# Side-chain replacements in a nanobody against HypA

The target is the hydrogenase maturation factor HypA from Youngiibacter: MHELPLTHRIFAQAMKAAEENGAVRIDAVYLKVGEMRDFIEEITQKYWDHISKGTIAEGAKVRFIRVPAAAGCSSCGEIFNFDWRSKAVTICPKCGSTDAALYSGSELEVVRIAIV

The starting binder is a nanobody of 126 residues: QVQLVESGGGPVEAGGSLRLSCAASGRTFNINAMAWFRQAPGKEREFLSVLQIRFDDASIADSVKGRFTMSRDPAKITVYLQMNGLKPEDTAVYYCAADSGDNDIVRLSPDSYDDWGQGTQVTVSS

The predicted pose of the binder on its target:
Amino acid sequence: MHELPLTHRIFAQAMKAAEENGAVRIDAVYLKVGEMRDFIEEITQKYWDHISKGTIAEGAKVRFIRVPAAAGCSSCGEIFNFDWRSKAVTICPKCGSTDAALYSGSELEVVRIAIV
Amino acid sequence: QVQLVESGGGPVEAGGSLRLSCAASGRTFNINAMAWFRQAPGKEREFLSVLQIRFDDASIADSVKGRFTMSRDPAKITVYLQMNGLKPEDTAVYYCAADSGDNDIVRLSPDSYDDWGQGTQVTVSS
Repeated sequence: MHELPLTHRIFAQAMKAAEENGAVRIDAVYLKVGEMRDFIEEITQKYWDHISKGTIAEGAKVRFIRVPAAAGCSSCGEIFNFDWRSKAVTICPKCGSTDAALYSGSELEVVRIAIV
Repeated sequence: QVQLVESGGGPVEAGGSLRLSCAASGRTFNINAMAWFRQAPGKEREFLSVLQIRFDDASIADSVKGRFTMSRDPAKITVYLQMNGLKPEDTAVYYCAADSGDNDIVRLSPDSYDDWGQGTQVTVSS
């Protein structure tokens, strides 16, 4: 499990943003988490609660904004959801091309914080 | 400069519902978030909800969660506060506020908002 080192980075990012904005408390941290990531919200919250103890981030809720696994067709530009667990070739539903690239689903980033 | 106009307040019986509206005008392209606050007599302004305009994502205060819902008109900078199950303790002036700051910061303190409406009175009778 590599969630703990990543939770430390997320904590550092949130603390920096909060301090730059004059916060006295962090109420929530919003993470964009791609569907292809193996992250569990409850486990991340547990690591956060441990790391944040004694800081302005103590007790903050870590909330996931899930992003679906989607591909972009290189031939026609269609954006479509796909089964990222399947080994089957990805076929564009609009034009039938197999030439597609990952559009979303691998994200892991702090996108918002709620502060007081 | 942004002008905010609240509407939809008034008297209501306990257990009733109201829908507040806040319309923004002026330099609205700079607005990143809109929020609802309320102020009962002799109390400080209380945070109720905030909606990040670009993400259409609302945060609701725990004290009113399940009774109040914030939403927006997708075609314009107008936000709503749907208030259900109203109680006498909900009696207050309800204020709309706008934030033109960083999209990545959700601001829960009234001190963080520069643009305010004049408020609309909600009075809940027994």

Residues are numbered sequentially along each chain, without an antibody numbering scheme. The site consists of target strand residues D27, A28, Y30, R63, I65 and V111 to V116, together with N21 on a helix.

In the starting design, the binder's CDR3 loop forms backbone hydrogen bonds with target I113 and I115, much as one strand pairs with another. From CDR2, binder D57 makes a salt bridge to target R112. All structures and binding effects here are computed estimates that would need confirmation by experiment.

Each round modifies the parent sequence, meaning the best design so far, and is compared with it.

## Round 1: F55Q/D57G/N103Y

Binder F55 grazes target R112, D57 pairs with its charge, and N103 has no steady contact. The predicted verdict on F55Q/D57G/N103Y is a loss.

The variant cannot be placed reliably on the target. Glycine cannot keep the salt bridge, which is a plausible cause, although the three replacements are not separated.

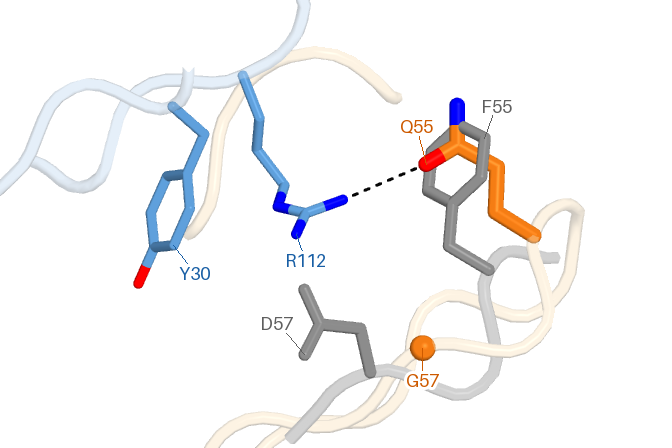
Binder D57G and F55Q near target Y30 and R112, with old side chains gray, new ones orange and target residues blue. Throughout, dashed lines are the polar contacts of just the one model drawn; some don't hold up in repeat predictions, and the text doesn't count them.

## Round 2: I53L/D104N

Binder I53 in CDR2 has no steady target contact, while D104 in CDR3 bonds through its backbone to target I113. The thing to know about I53L/D104N is that it strengthens the predicted interaction, so both replacements are carried forward.

N104 keeps the backbone bond and L53 gains no partner, so the contacts do not explain the improvement.

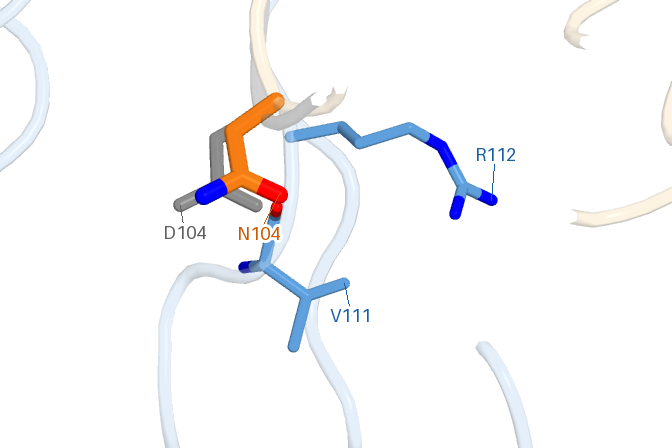
Binder D104N beside target V111 and R112.

## Round 3: N103E/R107V

In CDR3, binder N103 brushes target R112, and binder R107 hydrogen-bonds to target N21. With N103E/R107V on the binder, computed affinity falls far below that of the parent sequence.

No dependable binding geometry emerges. Valine's side chain cannot hydrogen-bond to target N21, but the new charge at 103 may also contribute.

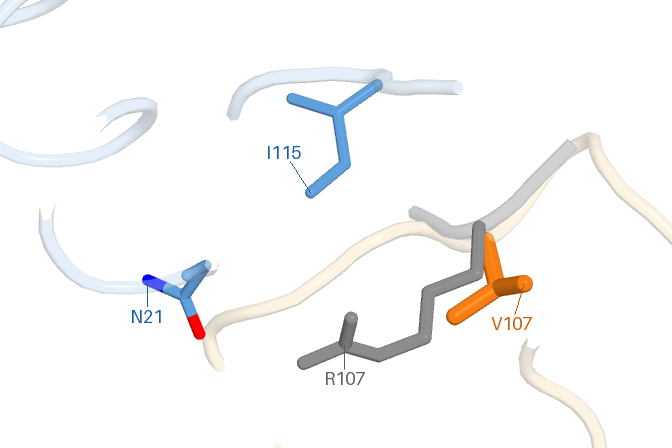
Binder R107V near target N21 and I115, with the variant laid onto the parent's pose.

## Round 4: F55M/N104W/L108I

Binder F55 lightly touches target R112, and binder N104 bonds to the backbone of target I113. Binder L108 rests against target D27, A114, I115 and V116, with a backbone bond to I115. The F55M/N104W/L108I variant's predicted affinity decreases.

Its placement is uncertain. Tryptophan's bulk or isoleucine's branch next to the backbone could disturb the strand pairing.

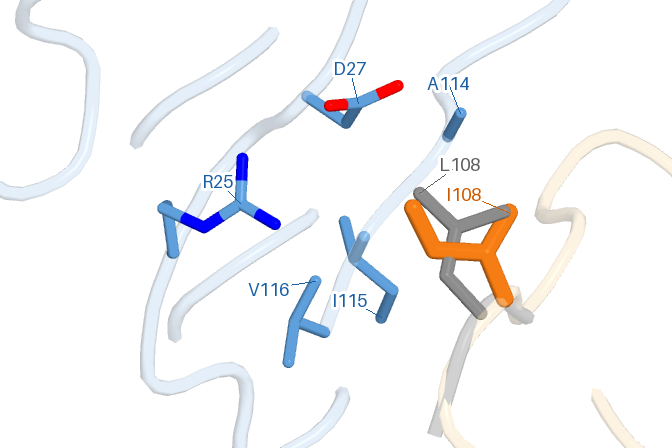
Binder L108I among target R25, D27, A114, I115 and V116.

## Round 5: D57S/S59A/L108F

In CDR2, binder D57 pairs with target R112 and binder S59 hydrogen-bonds to target Y30. Binder L108 covers the patch around target V116. Relative to the parent sequence, D57S/S59A/L108F is predicted to disfavor complex formation strongly.

The new contacts cannot be assigned. Removing a charge and a hydroxyl while enlarging a packed side chain may weaken both loops' hold at once.

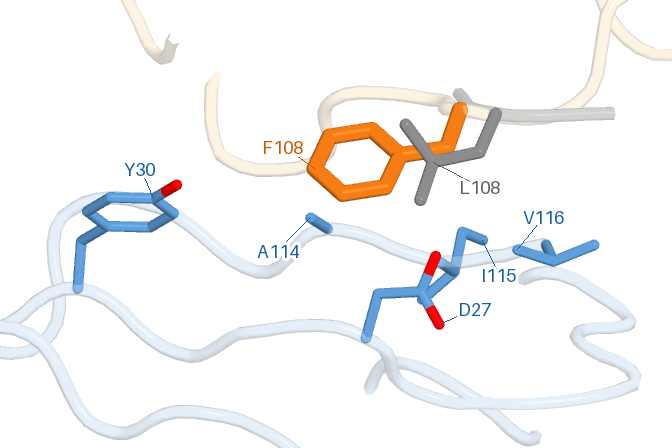
Binder L108F with target D27, Y30, A114, I115 and V116.

## Round 6: S59A/I105D/V106I

Binder S59 bonds to target Y30, and binder I105 lies against target N21, I113 and I115. Binder V106 touches target A114 and pairs with the backbone of I113 and I115. The S59A/I105D/V106I variant is expected to bind far more weakly than the parent sequence.

There is no trustworthy pose. I105D is a natural suspect, since burying a carboxylate against isoleucines is costly, but it is not tested alone.

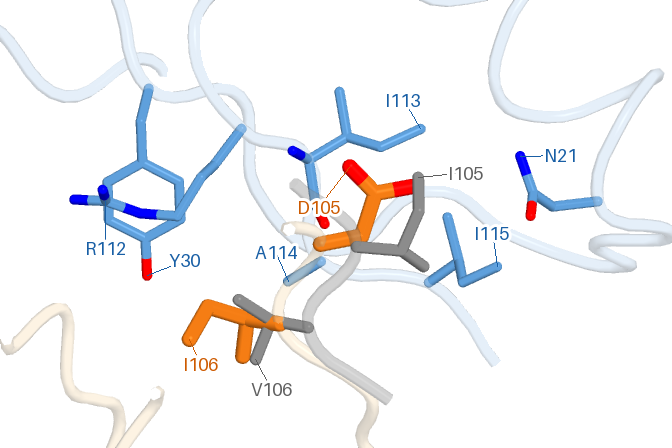
Binder V106I and I105D laid onto the parent's pose, near target N21, Y30 and R112 to I115.

## Round 7: N104D/L108F

Binder N104 and L108 lie at opposite ends of the paired segment, bonding to target I113 and I115 respectively. The computed verdict on N104D/L108F is a large loss.

The geometry is again unresolved. Both variants containing L108F fare badly, suggesting that the ring fits poorly, though restoring aspartate at 104 could also matter.

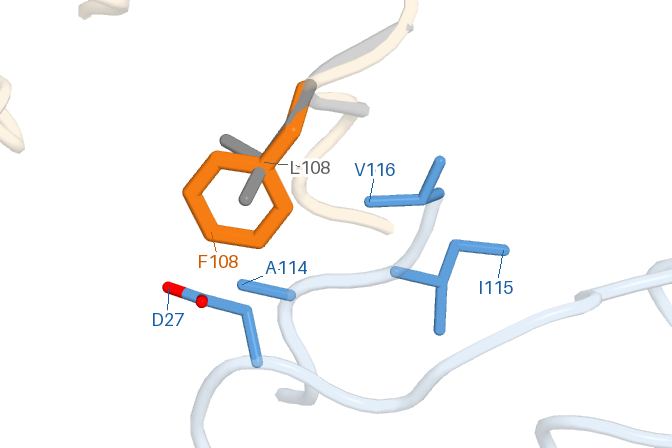
Binder L108F laid onto the parent's pose, beside target D27, A114, I115 and V116.

## Round 8: N103V

Binder N103, just before the paired segment, makes only glancing contact with target R112. The point to note about N103V is that it strengthens the modelled interaction, and it joins the parent sequence.

V103 has no steady contact itself, but binder V106 now leans on target R112. Valine favors extended backbones, so it may help indirectly by shaping the loop.

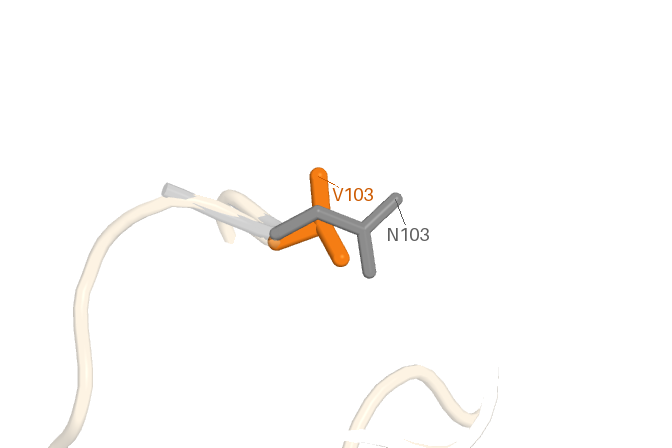
Binder N103V, with no target residue close enough to be drawn.

## Round 9: F29S/V106L/D111S

Binder V106 contacts target R112 and A114, whereas binder F29 in CDR1 and D111 in CDR3 have no steady partners. With F29S/V106L/D111S, predicted affinity rises above that of the parent sequence, and all three replacements are kept.

L106 retains the backbone bonds and lies against target Y30 and A114, while S29 and S111 stay unengaged. Binder D57 gains packing against target Y30 and R112, and the backbone of binder A58 bonds to Y30. Leucine may help the two loops settle together, although its effect is not isolated.

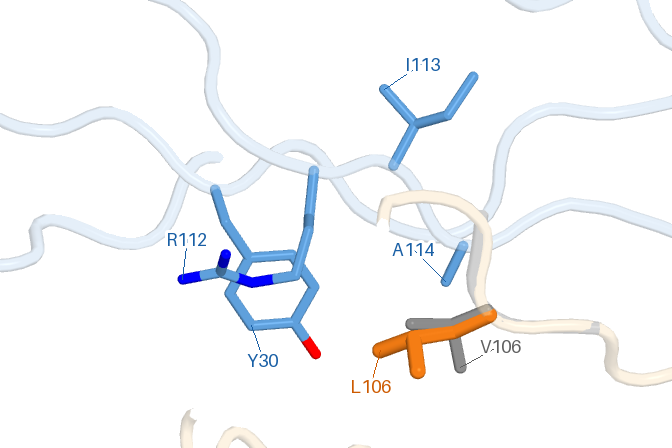
Binder V106L among target Y30, R112, I113 and A114.

## Round 10: L106Y

Binder L106 sits against target Y30 and A114. The L106Y variant's computed affinity decreases.

Y106 keeps these contacts and the backbone bonds, and also reaches target R112. Binder S59 gains a hydrogen bond to target Y30, and binder D62 a salt bridge to target R63. However, binder D57 loses its packing against Y30, and binder A58 its backbone bonds to Y30 and R63. The larger ring seems to shift CDR2 at a cost the new contacts do not repay.

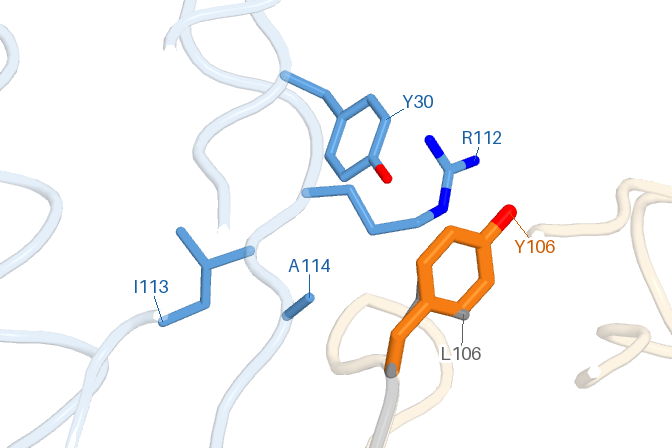
Binder L106Y among target Y30, R112, I113 and A114.

## Round 11: N30S/R54K/S59E

Binder S59 now only skims target D27, Y30 and R63. Binder N30 in CDR1 and R54 in CDR2 lack steady contacts. Relative to the parent sequence, N30S/R54K/S59E is predicted to favor complex formation, and the set is carried forward.

E59 forms a salt bridge with target R63, hydrogen-bonds to Y30, and presses against Y30 and A114. Binder L106 trades target Y30 for R112, and binder A58 loses its bond to R63. Since S30 and K54 gain no partners, glutamate's reach and charge are the likeliest explanation, though unproven.

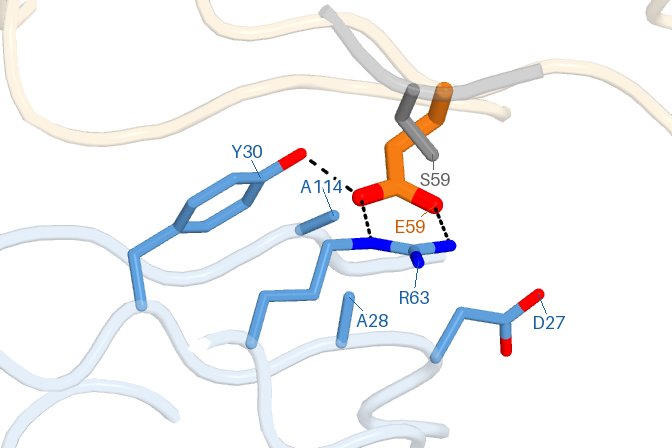
Binder S59E with target D27, A28, Y30, R63 and A114.

## Round 12: N104D/L106F

Besides their backbone bonds, binder N104 and L106 both contact target R112, and L106 also meets target A114. The N104D/L106F variant is expected to bind much more weakly than the parent sequence.

The backbone bonds survive, but D104 no longer rests on R112, despite their opposite charges. F106 adds contact with target Y30, while binder D57 loses its packing against Y30 and R112 and binder A58 its bond to Y30. The ring may be displacing CDR2.

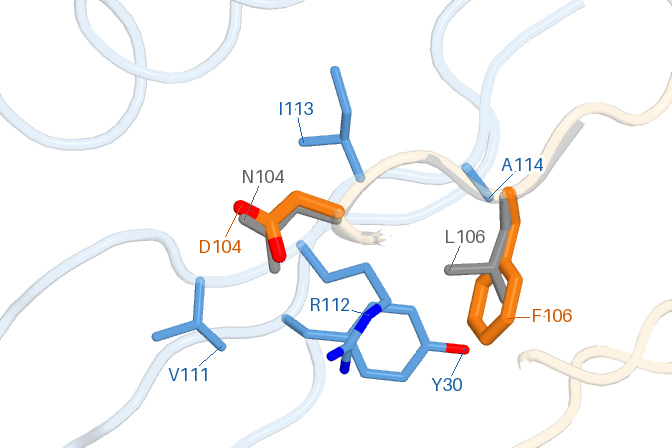
Binder L106F and N104D near target Y30 and V111 to A114.

## Round 13: F55M/D57S/N104L

Binder F55, D57 and N104 all lie against target R112, with D57 supplying the salt bridge and also touching target Y30. The predicted verdict on F55M/D57S/N104L is a large loss.

M55 still contacts R112, and L104 spreads over target V110 to I113. S57 offers R112 only a hydrogen bond, and binder E59 and I105 lose contact with target A114 and I113 respectively. The missing charge pair may outweigh the added nonpolar contact.

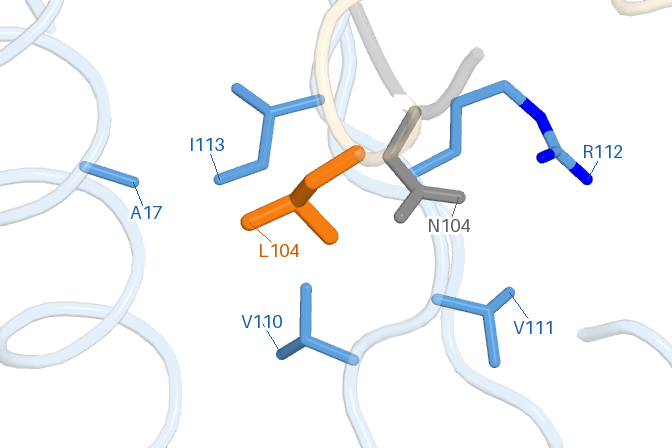
Binder N104L beside target A17 and V110 to I113.

## Round 14: V103G/L106F

Binder V103 just brushes target R112, while binder L106 rests on R112 and A114. What matters about V103G/L106F is that it greatly weakens the predicted interaction.

F106 keeps leucine's contacts, and G103 has no steady ones. Binder F55 loses its hold on target R112, and binder D57 and A58 lose theirs on target Y30. A ring at 106 again accompanies a looser CDR2, although glycine's flexibility may add to the cost.

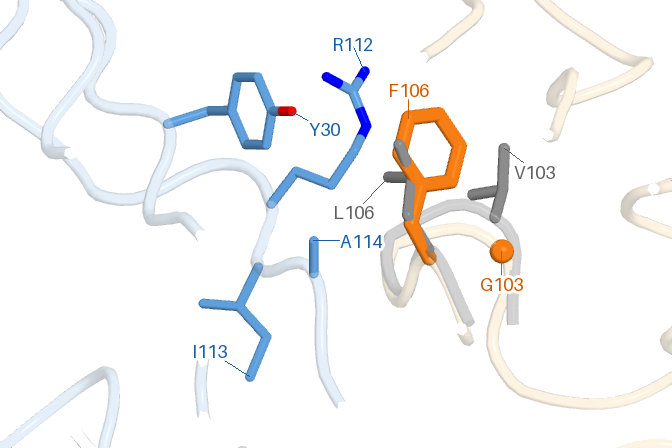
Binder L106F and V103G with target Y30, R112, I113 and A114.

## Round 15: L106Y

This replacement is now made in a parent sequence carrying E59, where binder L106 contacts target R112 and A114. With L106Y on the binder, computed affinity drops sharply.

Y106 adds contact with target Y30, but binder D57 loses its packing against Y30 and R112, and binder A58 its bond to Y30. As a single replacement, this supports the inference that an aromatic ring here unsettles CDR2.

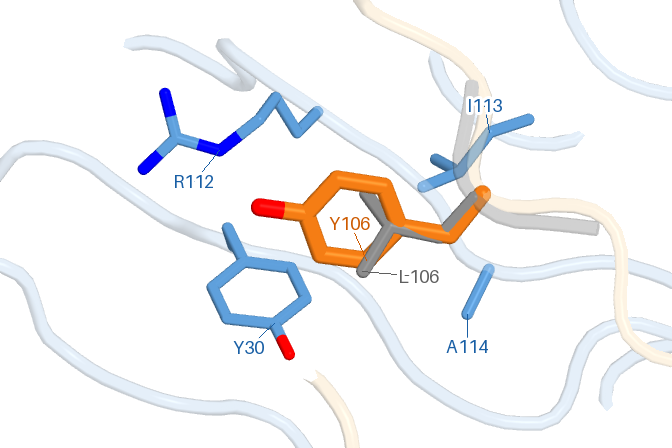
Binder L106Y beside target Y30, R112, I113 and A114.

## Round 16: N104Y

Binder N104 lies against target R112 and bonds to the backbone of I113. The N104Y variant's predicted affinity decreases greatly.

Y104 keeps the backbone bond but loses the R112 contact, while binder L108 gains one with target A114. Tyrosine may fit poorly beside the arginine, but these modest changes do not fully explain so large a loss.

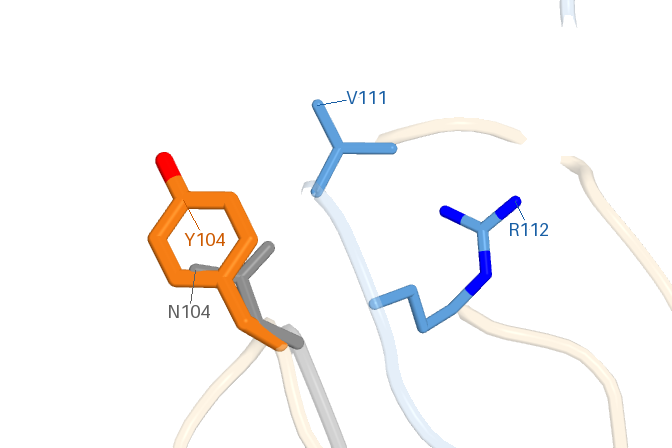
Binder N104Y beside target V111 and R112.

## The final design

The best design comes from round 11 and carries F29S/N30S/I53L/R54K/S59E/N103V/D104N/V106L/D111S. It is predicted to bind far better than the starting design, and its interface is modelled with confidence.

Its sequence is: QVQLVESGGGPVEAGGSLRLSCAASGRTSSINAMAWFRQAPGKEREFLSVLQLKFDDAEIADSVKGRFTMSRDPAKITVYLQMNGLKPEDTAVYYCAADSGDVNILRLSPSSYDDWGQGTQVTVSS

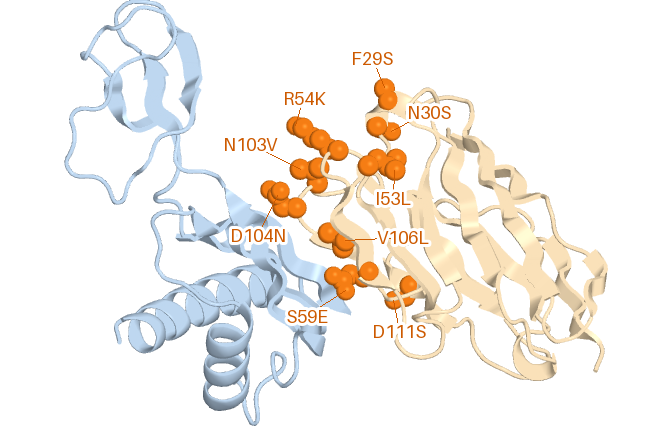
The final complex, with the target pale blue, the binder pale orange and side chains that differ from the start as orange spheres.

## What this target wants from a binder

The predictions favor a CDR3 that pairs with the backbone of target I113 and I115 through binder positions 104, 106 and 108. The preferred side chains are a compact, neutral asparagine at 104, aliphatic residues at 105, 106 and 108, and an arginine at 107 that hydrogen-bonds to target N21. Valine at binder position 103 helps, apparently indirectly.

In CDR2, they favor acidic side chains facing the target's arginines: binder D57 for target R112 and binder E59 for target R63. Both also engage target Y30, as does the backbone of binder A58, while binder F55 rests against R112.

The clearest things to avoid are tyrosine at 104 and an aromatic ring at 106, which consistently comes with lost CDR2 contacts on target Y30. Evidence from combined replacements also argues against removing the charge at 57, adding one at 105, or replacing R107 or L108. Overall, the predictions favor side chains that let both loops stay seated over larger ones that add contact in just one place.